The target was a carrier domain-containing protein from Dictyobacter.

Target sequence: MTHNSREQDIYPRVATIIRHQVDEDDEITLDTDLLTDLGIESLSFIEIGLAMEKAFGQQFPIADLKRCTTVGDLVQLVIKKVPEEEAASK

Starting nanobody, numbered sequentially: QVQLQESGGGLVQAGGSLRLSCAASGRDLNLSAMAWFRQTPGKEREFVAAISGSGDRTLYADSVKGRLTISRGNAKNTVSLQMNVLKPDDTAVYYCAARDRKGGRVHDYWGQGTQVTVSS

Modelled complex:
């Protein structure tokens, strides 16, 4: 088993947040580019940050959010900042 | 169509205070987050502060934390920025921004801006 269970738990929650910020037919995967594929910028990052705080109980600085390029980068930011319950071991 | 109108800008001495206001108008408003950005000539527009649609969560740029307070009116279509302990570096045009969601589509709106000038 090589999958990261934290990533598998967190990705669907992040994807749901992003879904509310984009058009209904946009595809979302870990490799999806926030700006070029989804048009996420400025106010979209703000909404995502506010929604992530609500979902994960941690405030995410706008500077950190804007450094994220892909959906996967957002997932990794959550992993980094949110306390871990038991995750898949490597 | 949504229109945003800023007010409250002006000239103030360093250490002083200003309160900016922004009012949204239009038909069938369903605004979510509202925010303030600012811009000096030759630089990109930078984030200052934001407040969620419900008004229960706020975000601030590190440069303004503790000095600026964003708040939202009871009707949710008005946002204010209380600016305290102003510094010359706060001199900029301040823009109100809002997000509206209609028919499964997201629309972003920007005001015309209000000048804040902080003299030393």
């Amino acid at each position: 088993m090589t999958h990261n269970s934290r990533e598998q738990d967190i990705y669907p929650r992040v994807a749901t947040i992003i879904r509310h910020q984009v058009d209904e037919d946009d595809e979302i995967t870990l490799d999806t580019d926030l700006l070029t594929d989804l048009g996420i910028e400025s106010l979209s990052f703000i909404e995502i940050g506010l929604a992530m705080e609500k979902a994960f109980g941690q405030q995410f600085p706008i500077a950190d959010l804007k450094r994220c390029t892909t959906v996967g980068d957002l997932v990794q930011l959550v992993i980094k900042k949110v306390p871990e319950e038991e995750a898949a071991s490597k | 169509q949504v229109q945003l109108q800023e007010s409250g800008g002006g000239l103030v001495q360093a250490g002083g205070s200003l309160r900016l206001s922004c009012a949204a108008s239009g038909r069938d408003l369903n605004l979510s987050a509202m925010a303030w950005f600012r811009q000096t000539p030759g630089k990109e527009r930078e984030f200052v502060a934001a407040i969620s649609g419900s008004g229960d969560r706020t975000l601030y740029a590190d440069s303004v934390k503790g000095r600026l307070t964003i708040s939202r009116g009871n009707a949710k279509n008005t946002v204010s920025l209380q600016m305290n302990v102003l510094k010359p570096d706060d001199t900029a045009v301040y823009y109100c921004a809002a997000r509206d969601r209609k028919g499964g589509r997201v629309h972003d709106y920007w005001g015309q801006g209000t000048q804040v000038t902080v003299s030393s």

All structures and binding outcomes described here were predicted by computation, not measured.

## Candidate 1: R57Y+R99N

The binder's R57, in CDR2, lay against target E53 and K54. Its R99, in CDR3, hydrogen-bonded to target Q21 and S44 and contacted L43 and E47. With R57Y+R99N, binding was expected to decrease relative to the baseline, the starting design. Y57 retained only target E53 and N99 only L43, so the lost hydrogen bonds may have been responsible.

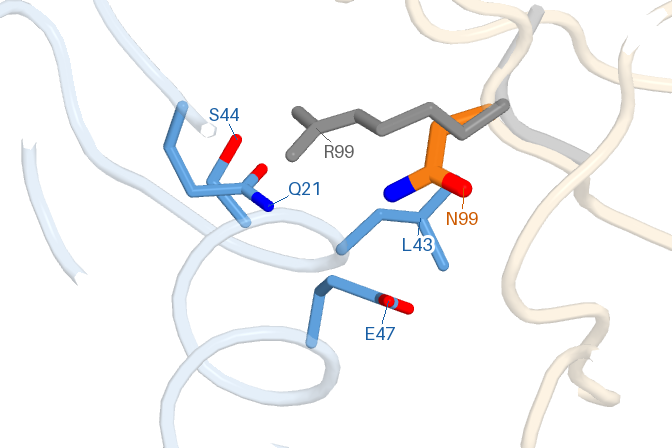
R99N, with the old side chain gray, the new one orange, and target Q21, L43, S44 and E47 blue. Each close-up shows one of several predicted models, with close polar atoms joined by dashes; a bond that most other predictions lack is treated as absent in the text.

## Candidate 2: R99W

Tryptophan alone replaced the hydrogen-bonding R99. The variant performed worse than the baseline in prediction. No reliable pose emerged, suggesting that a bulky ring suited this largely polar site poorly.

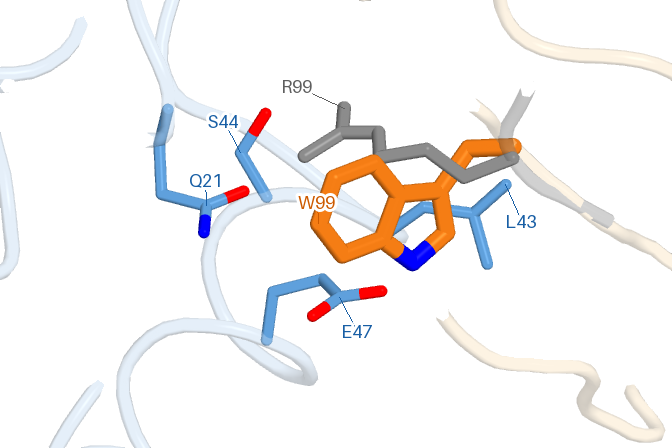
R99W laid onto the earlier design's pose, with target Q21, L43, S44 and E47.

## Candidate 3: A35V+R57G+A97N

Besides R57, this candidate altered A35 (CDR1), which grazed target L43 and I46, and A97 (CDR3), which grazed L43. Carrying these substitutions, the binder was impaired in predicted binding. V35 met target I46, but G57 gave up most of its contact, and hydrogen bonds to target E47 and Q21 disappeared elsewhere. These losses probably outweighed the gain.

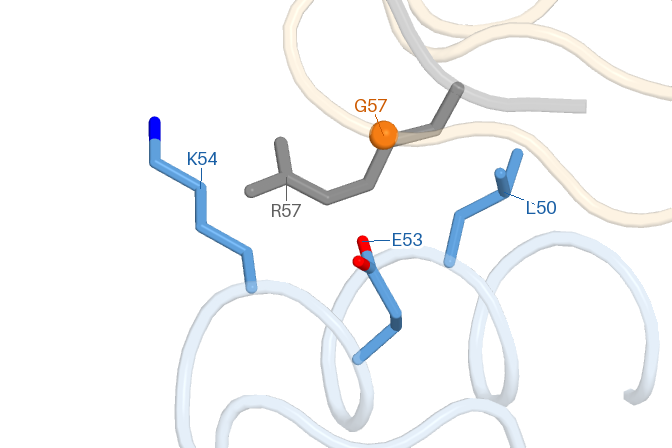
R57G with target L50, E53 and K54.

## Candidate 4: R57Y+R99H+D100F

Both arginines were replaced along with D100, which had no stable target contact. The combination seemed to hurt modelled binding. Its pose was uncertain, though a ring at position 99 was again a plausible cause.

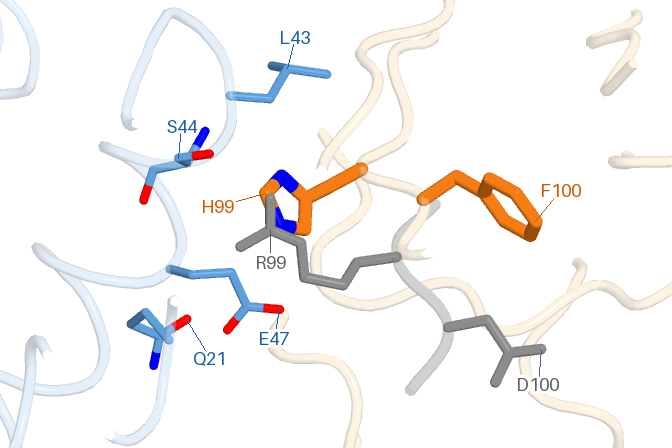
R99H+D100F with target Q21, L43, S44 and E47.

## Candidate 5: L59T

The binder's L59, in CDR2, rested on target Q59 and I62. With threonine there, binding was expected to stay about level with the baseline, which was retained. T59 contacted target L50 instead, and the binder's T58 lost its backbone hydrogen bond to target Q59. New CDR3 contacts with target Q21, V22 and E24 may have compensated.

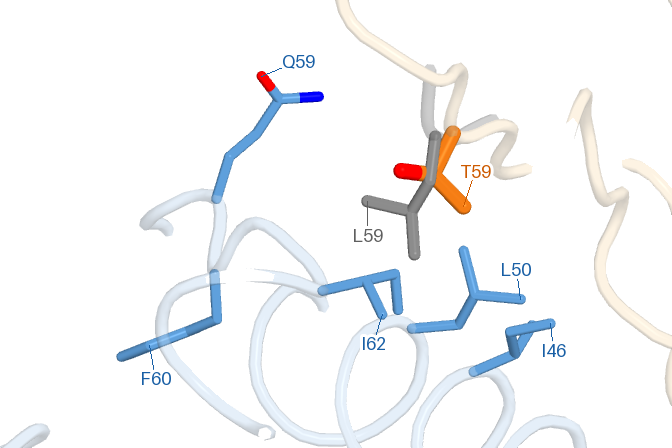
L59T with target I46, L50, Q59, F60 and I62.

## Candidate 6: A33V+L59I

L59 was changed together with A33, a CDR1 residue that touched target E47 and bonded to it through the backbone. The variant performed better in prediction and became the baseline. V33 only brushed target I46 and L50, but I59 bridged L50 and I62, and the binder's R99 gained a salt bridge to target E47. Either the hydrophobic fit or the charge pairing could have helped.

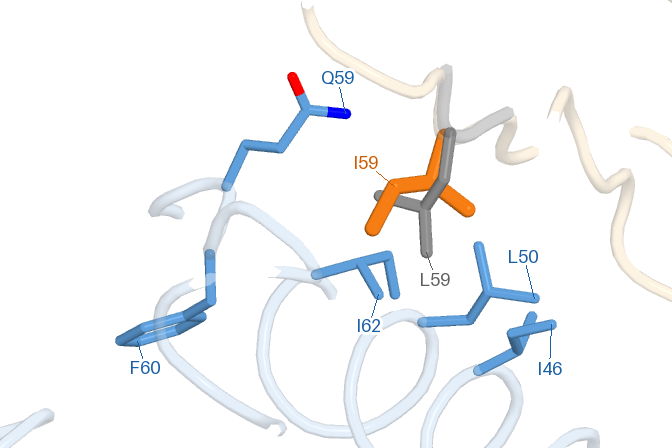
L59I with target I46, L50, Q59, F60 and I62.

## Candidate 7: R99F

Phenylalanine replaced R99, which now held target Q21, S44 and E47 through polar bonds. Carrying R99F, the binder was severely impaired in predicted binding. No dependable pose was found, consistent with a ring unable to supply any of those bonds.

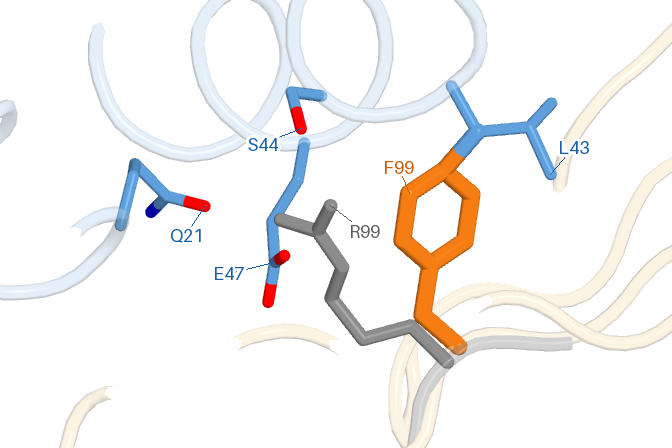
R99F with target Q21, L43, S44 and E47.

## Candidate 8: R57Y+I59L+V106P

In the baseline, R57 formed a salt bridge with target E53 and touched K54, I59 contacted target L50 and I62, and V106 (CDR3) grazed target Q21. The substitutions seemed to help modelled binding and were carried forward. Y57 lay along target E53 and K54, L59 met I46 and I62, and V33 gained L43. P106 made no lasting contact but may have stiffened its loop. No substitution could be credited alone, although the salt bridge at 57 appeared dispensable.

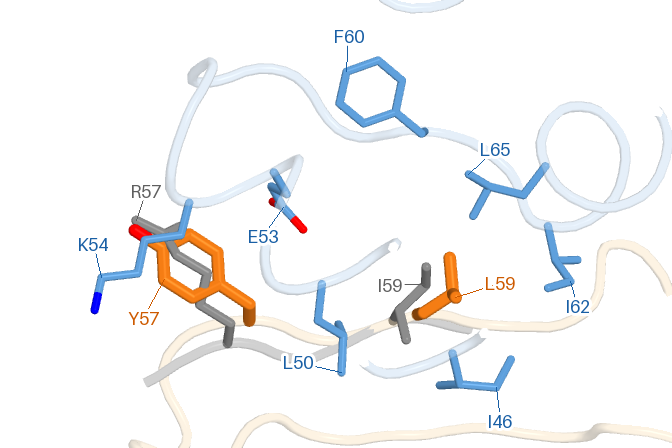
I59L+R57Y with target I46, L50, E53, K54, F60, I62 and L65.

## Candidate 9: S52T

The binder's S52, in CDR2, lightly touched target L50. With S52T, binding was expected to fall far below the baseline. T52 pressed more fully on target L50, while V33 lost L43. The contacts scarcely explained so large an effect, though the added methyl group may have crowded the site.

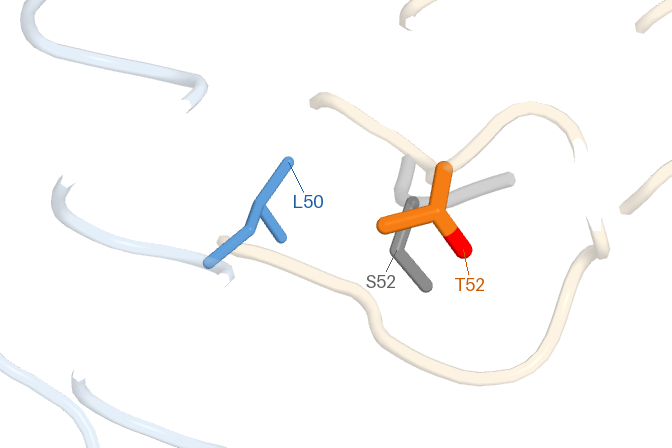
S52T with target L50.

## Candidate 10: Y57H+A97F

Y57 had lain against target E53 and K54, and A97 against target L43. The variant performed worse than the baseline in prediction. H57 hydrogen-bonded to target E53 and F97 kept L43, but the binder's V33 and D108 lost L43, and D108 approached the like-charged target E41. The larger residue at 97 may have displaced its neighbours.

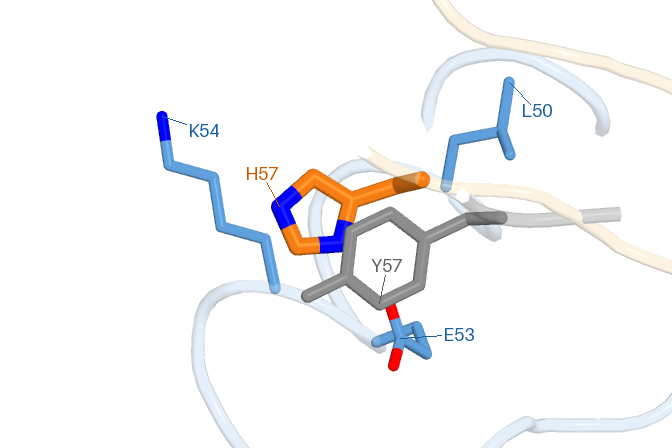
Y57H with target L50, E53 and K54.

## Candidate 11: S32T+T58S+A98Y

S32 (CDR1) hydrogen-bonded to target E47, the T58 backbone bonded to target Q59, and A98 (CDR3) grazed target L43. Carrying these substitutions, the binder was greatly impaired in predicted binding. S58 preserved its bond and Y98 added little, whereas T32 disengaged and the binder's L59 lost target I62. Both losses may have contributed.

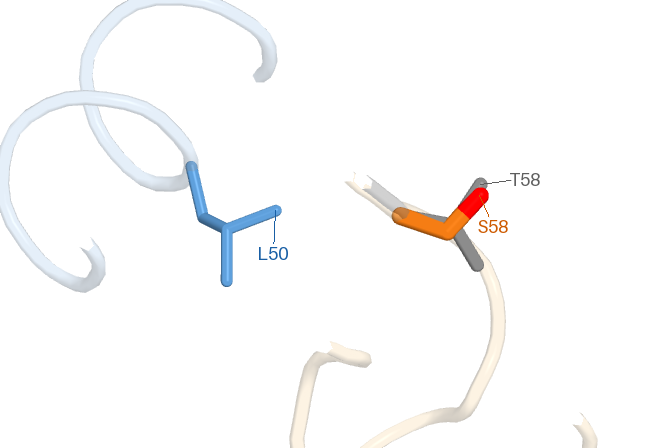
T58S with target L50.

## Candidate 12: I51F

The binder's I51, in CDR2, made only marginal contact with target L50. I51F seemed to hurt modelled binding badly. F51 remained equally marginal, so the contacts offered little explanation; the ring may instead have disturbed packing within the nanobody.

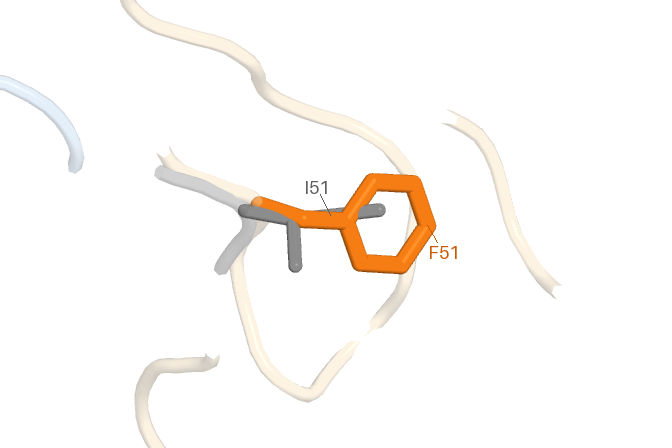
I51F, with no target residue near enough to be drawn.

## Candidate 13: S52R

Arginine replaced S52 at the edge of target L50. Binding was expected to decrease sharply. R52 packed against target L50 but brought positive charge near K54. Repulsion may have contributed, yet neutral threonine had also fared badly, making size the likelier shared problem.

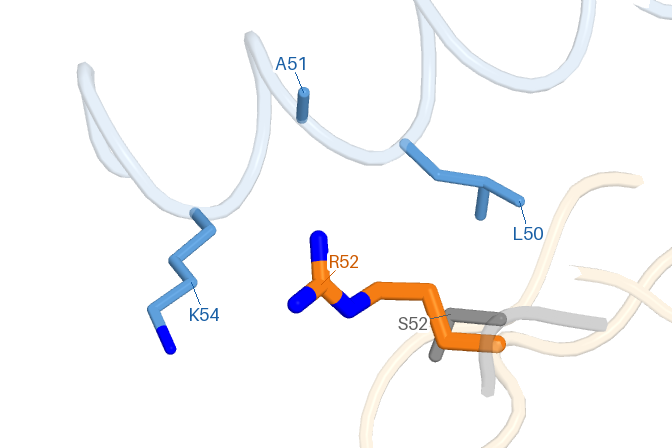
S52R with target L50, A51 and K54.

## Candidate 14: R99Q

At this stage R99 hydrogen-bonded to target Q21, touched S44 and formed a salt bridge with E47. R99Q performed better in prediction and became the baseline. Q99 hydrogen-bonded to target Q21 and S44 and contacted L43, although the binder's S32 and R101 lost their bonds to target E47. The site apparently needed well-placed hydrogen bonds more than positive charge.

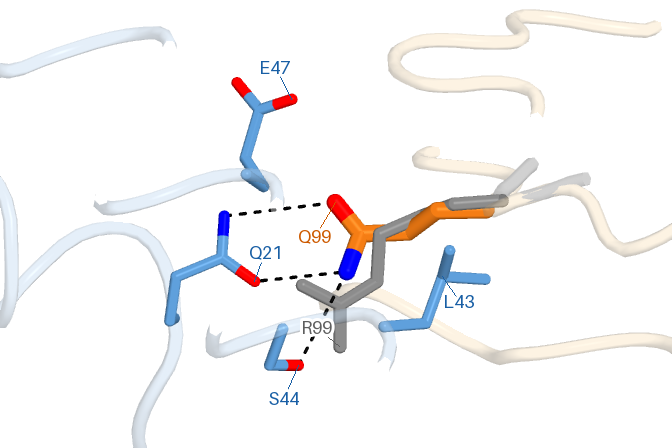
R99Q with target Q21, L43, S44 and E47.

## Candidate 15: V33I+Q99N+D108P

V33 now contacted target L43, E47 and L50, Q99 bonded to target Q21 and S44, and D108 (CDR3) rested on target L43. Carrying these substitutions, the binder was improved in predicted binding and replaced the baseline. I33 added target I46 and a backbone hydrogen bond to E47, N99 bonded to S44 and E47, and P108 only skimmed L43. The binder's S32 also regained target E47. Since N99 had formed no such bonds in candidate 1, its value probably depended on its neighbours.

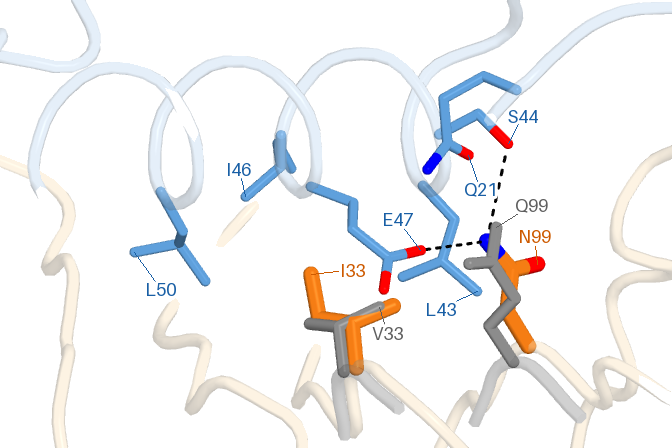
V33I+Q99N with target Q21, L43, S44, I46, E47 and L50.

## Candidate 16: I51S+S52P+P108L

I51 and S52 both grazed target L50, and P108 grazed target L43. The substitutions seemed to hurt modelled binding severely. P52 and L108 packed more closely against those leucines and S51 lost contact, while I33 lost target L50 and its backbone bond to E47. As in earlier candidates, altering 51 or 52 may have unsettled the fit.

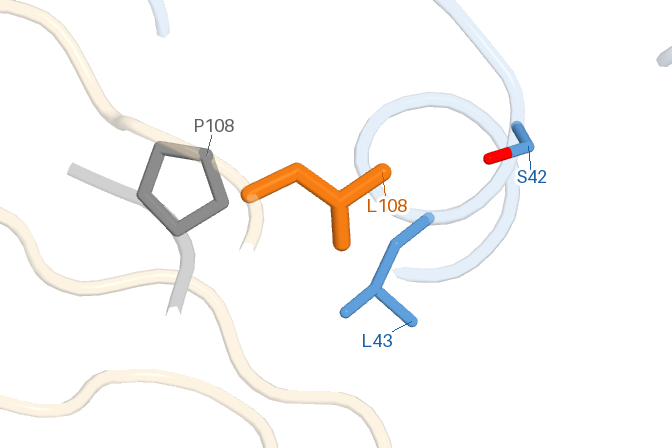
P108L with target S42 and L43.

## What the target favored

Candidate 15 was the best design and was predicted to bind far better than the start, with a confidently modelled interface. Overall it carried A33I+R57Y+R99N+V106P+D108P.

Final sequence: QVQLQESGGGLVQAGGSLRLSCAASGRDLNLSIMAWFRQTPGKEREFVAAISGSGDYTLYADSVKGRLTISRGNAKNTVSLQMNVLKPDDTAVYYCAANDRKGGRPHPYWGQGTQVTVSS

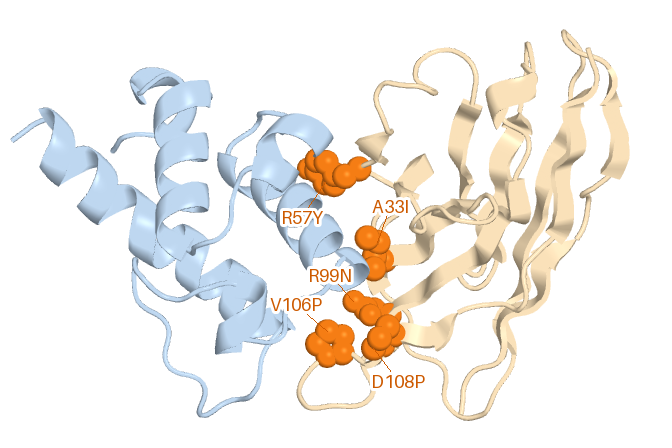
The final complex, with the target pale blue, the binder pale orange and side chains differing from the start as orange spheres.

The predictions favored hydrophobic cover for target L43, I46, L50 and I62, supplied by the binder's I33, L59, A97 and framework residues F37 and F47, with Y57 lying across target L50, E53 and K54. They also favored hydrogen bonds to target S44 and E47, made by an amide at binder position 99 and, for E47, by S32 and the I33 backbone. At the margins, the T58 backbone bonded to target Q59, R101 bonded to the target H20 backbone, P106 met target Q21, and R105 paired with target D23 and D26.

The predictions disfavored aromatic rings at binder position 99, anything larger than serine at 52, and replacement of I51. Larger residues at 32, 97 and 98 also accompanied losses, though only in combination with other substitutions.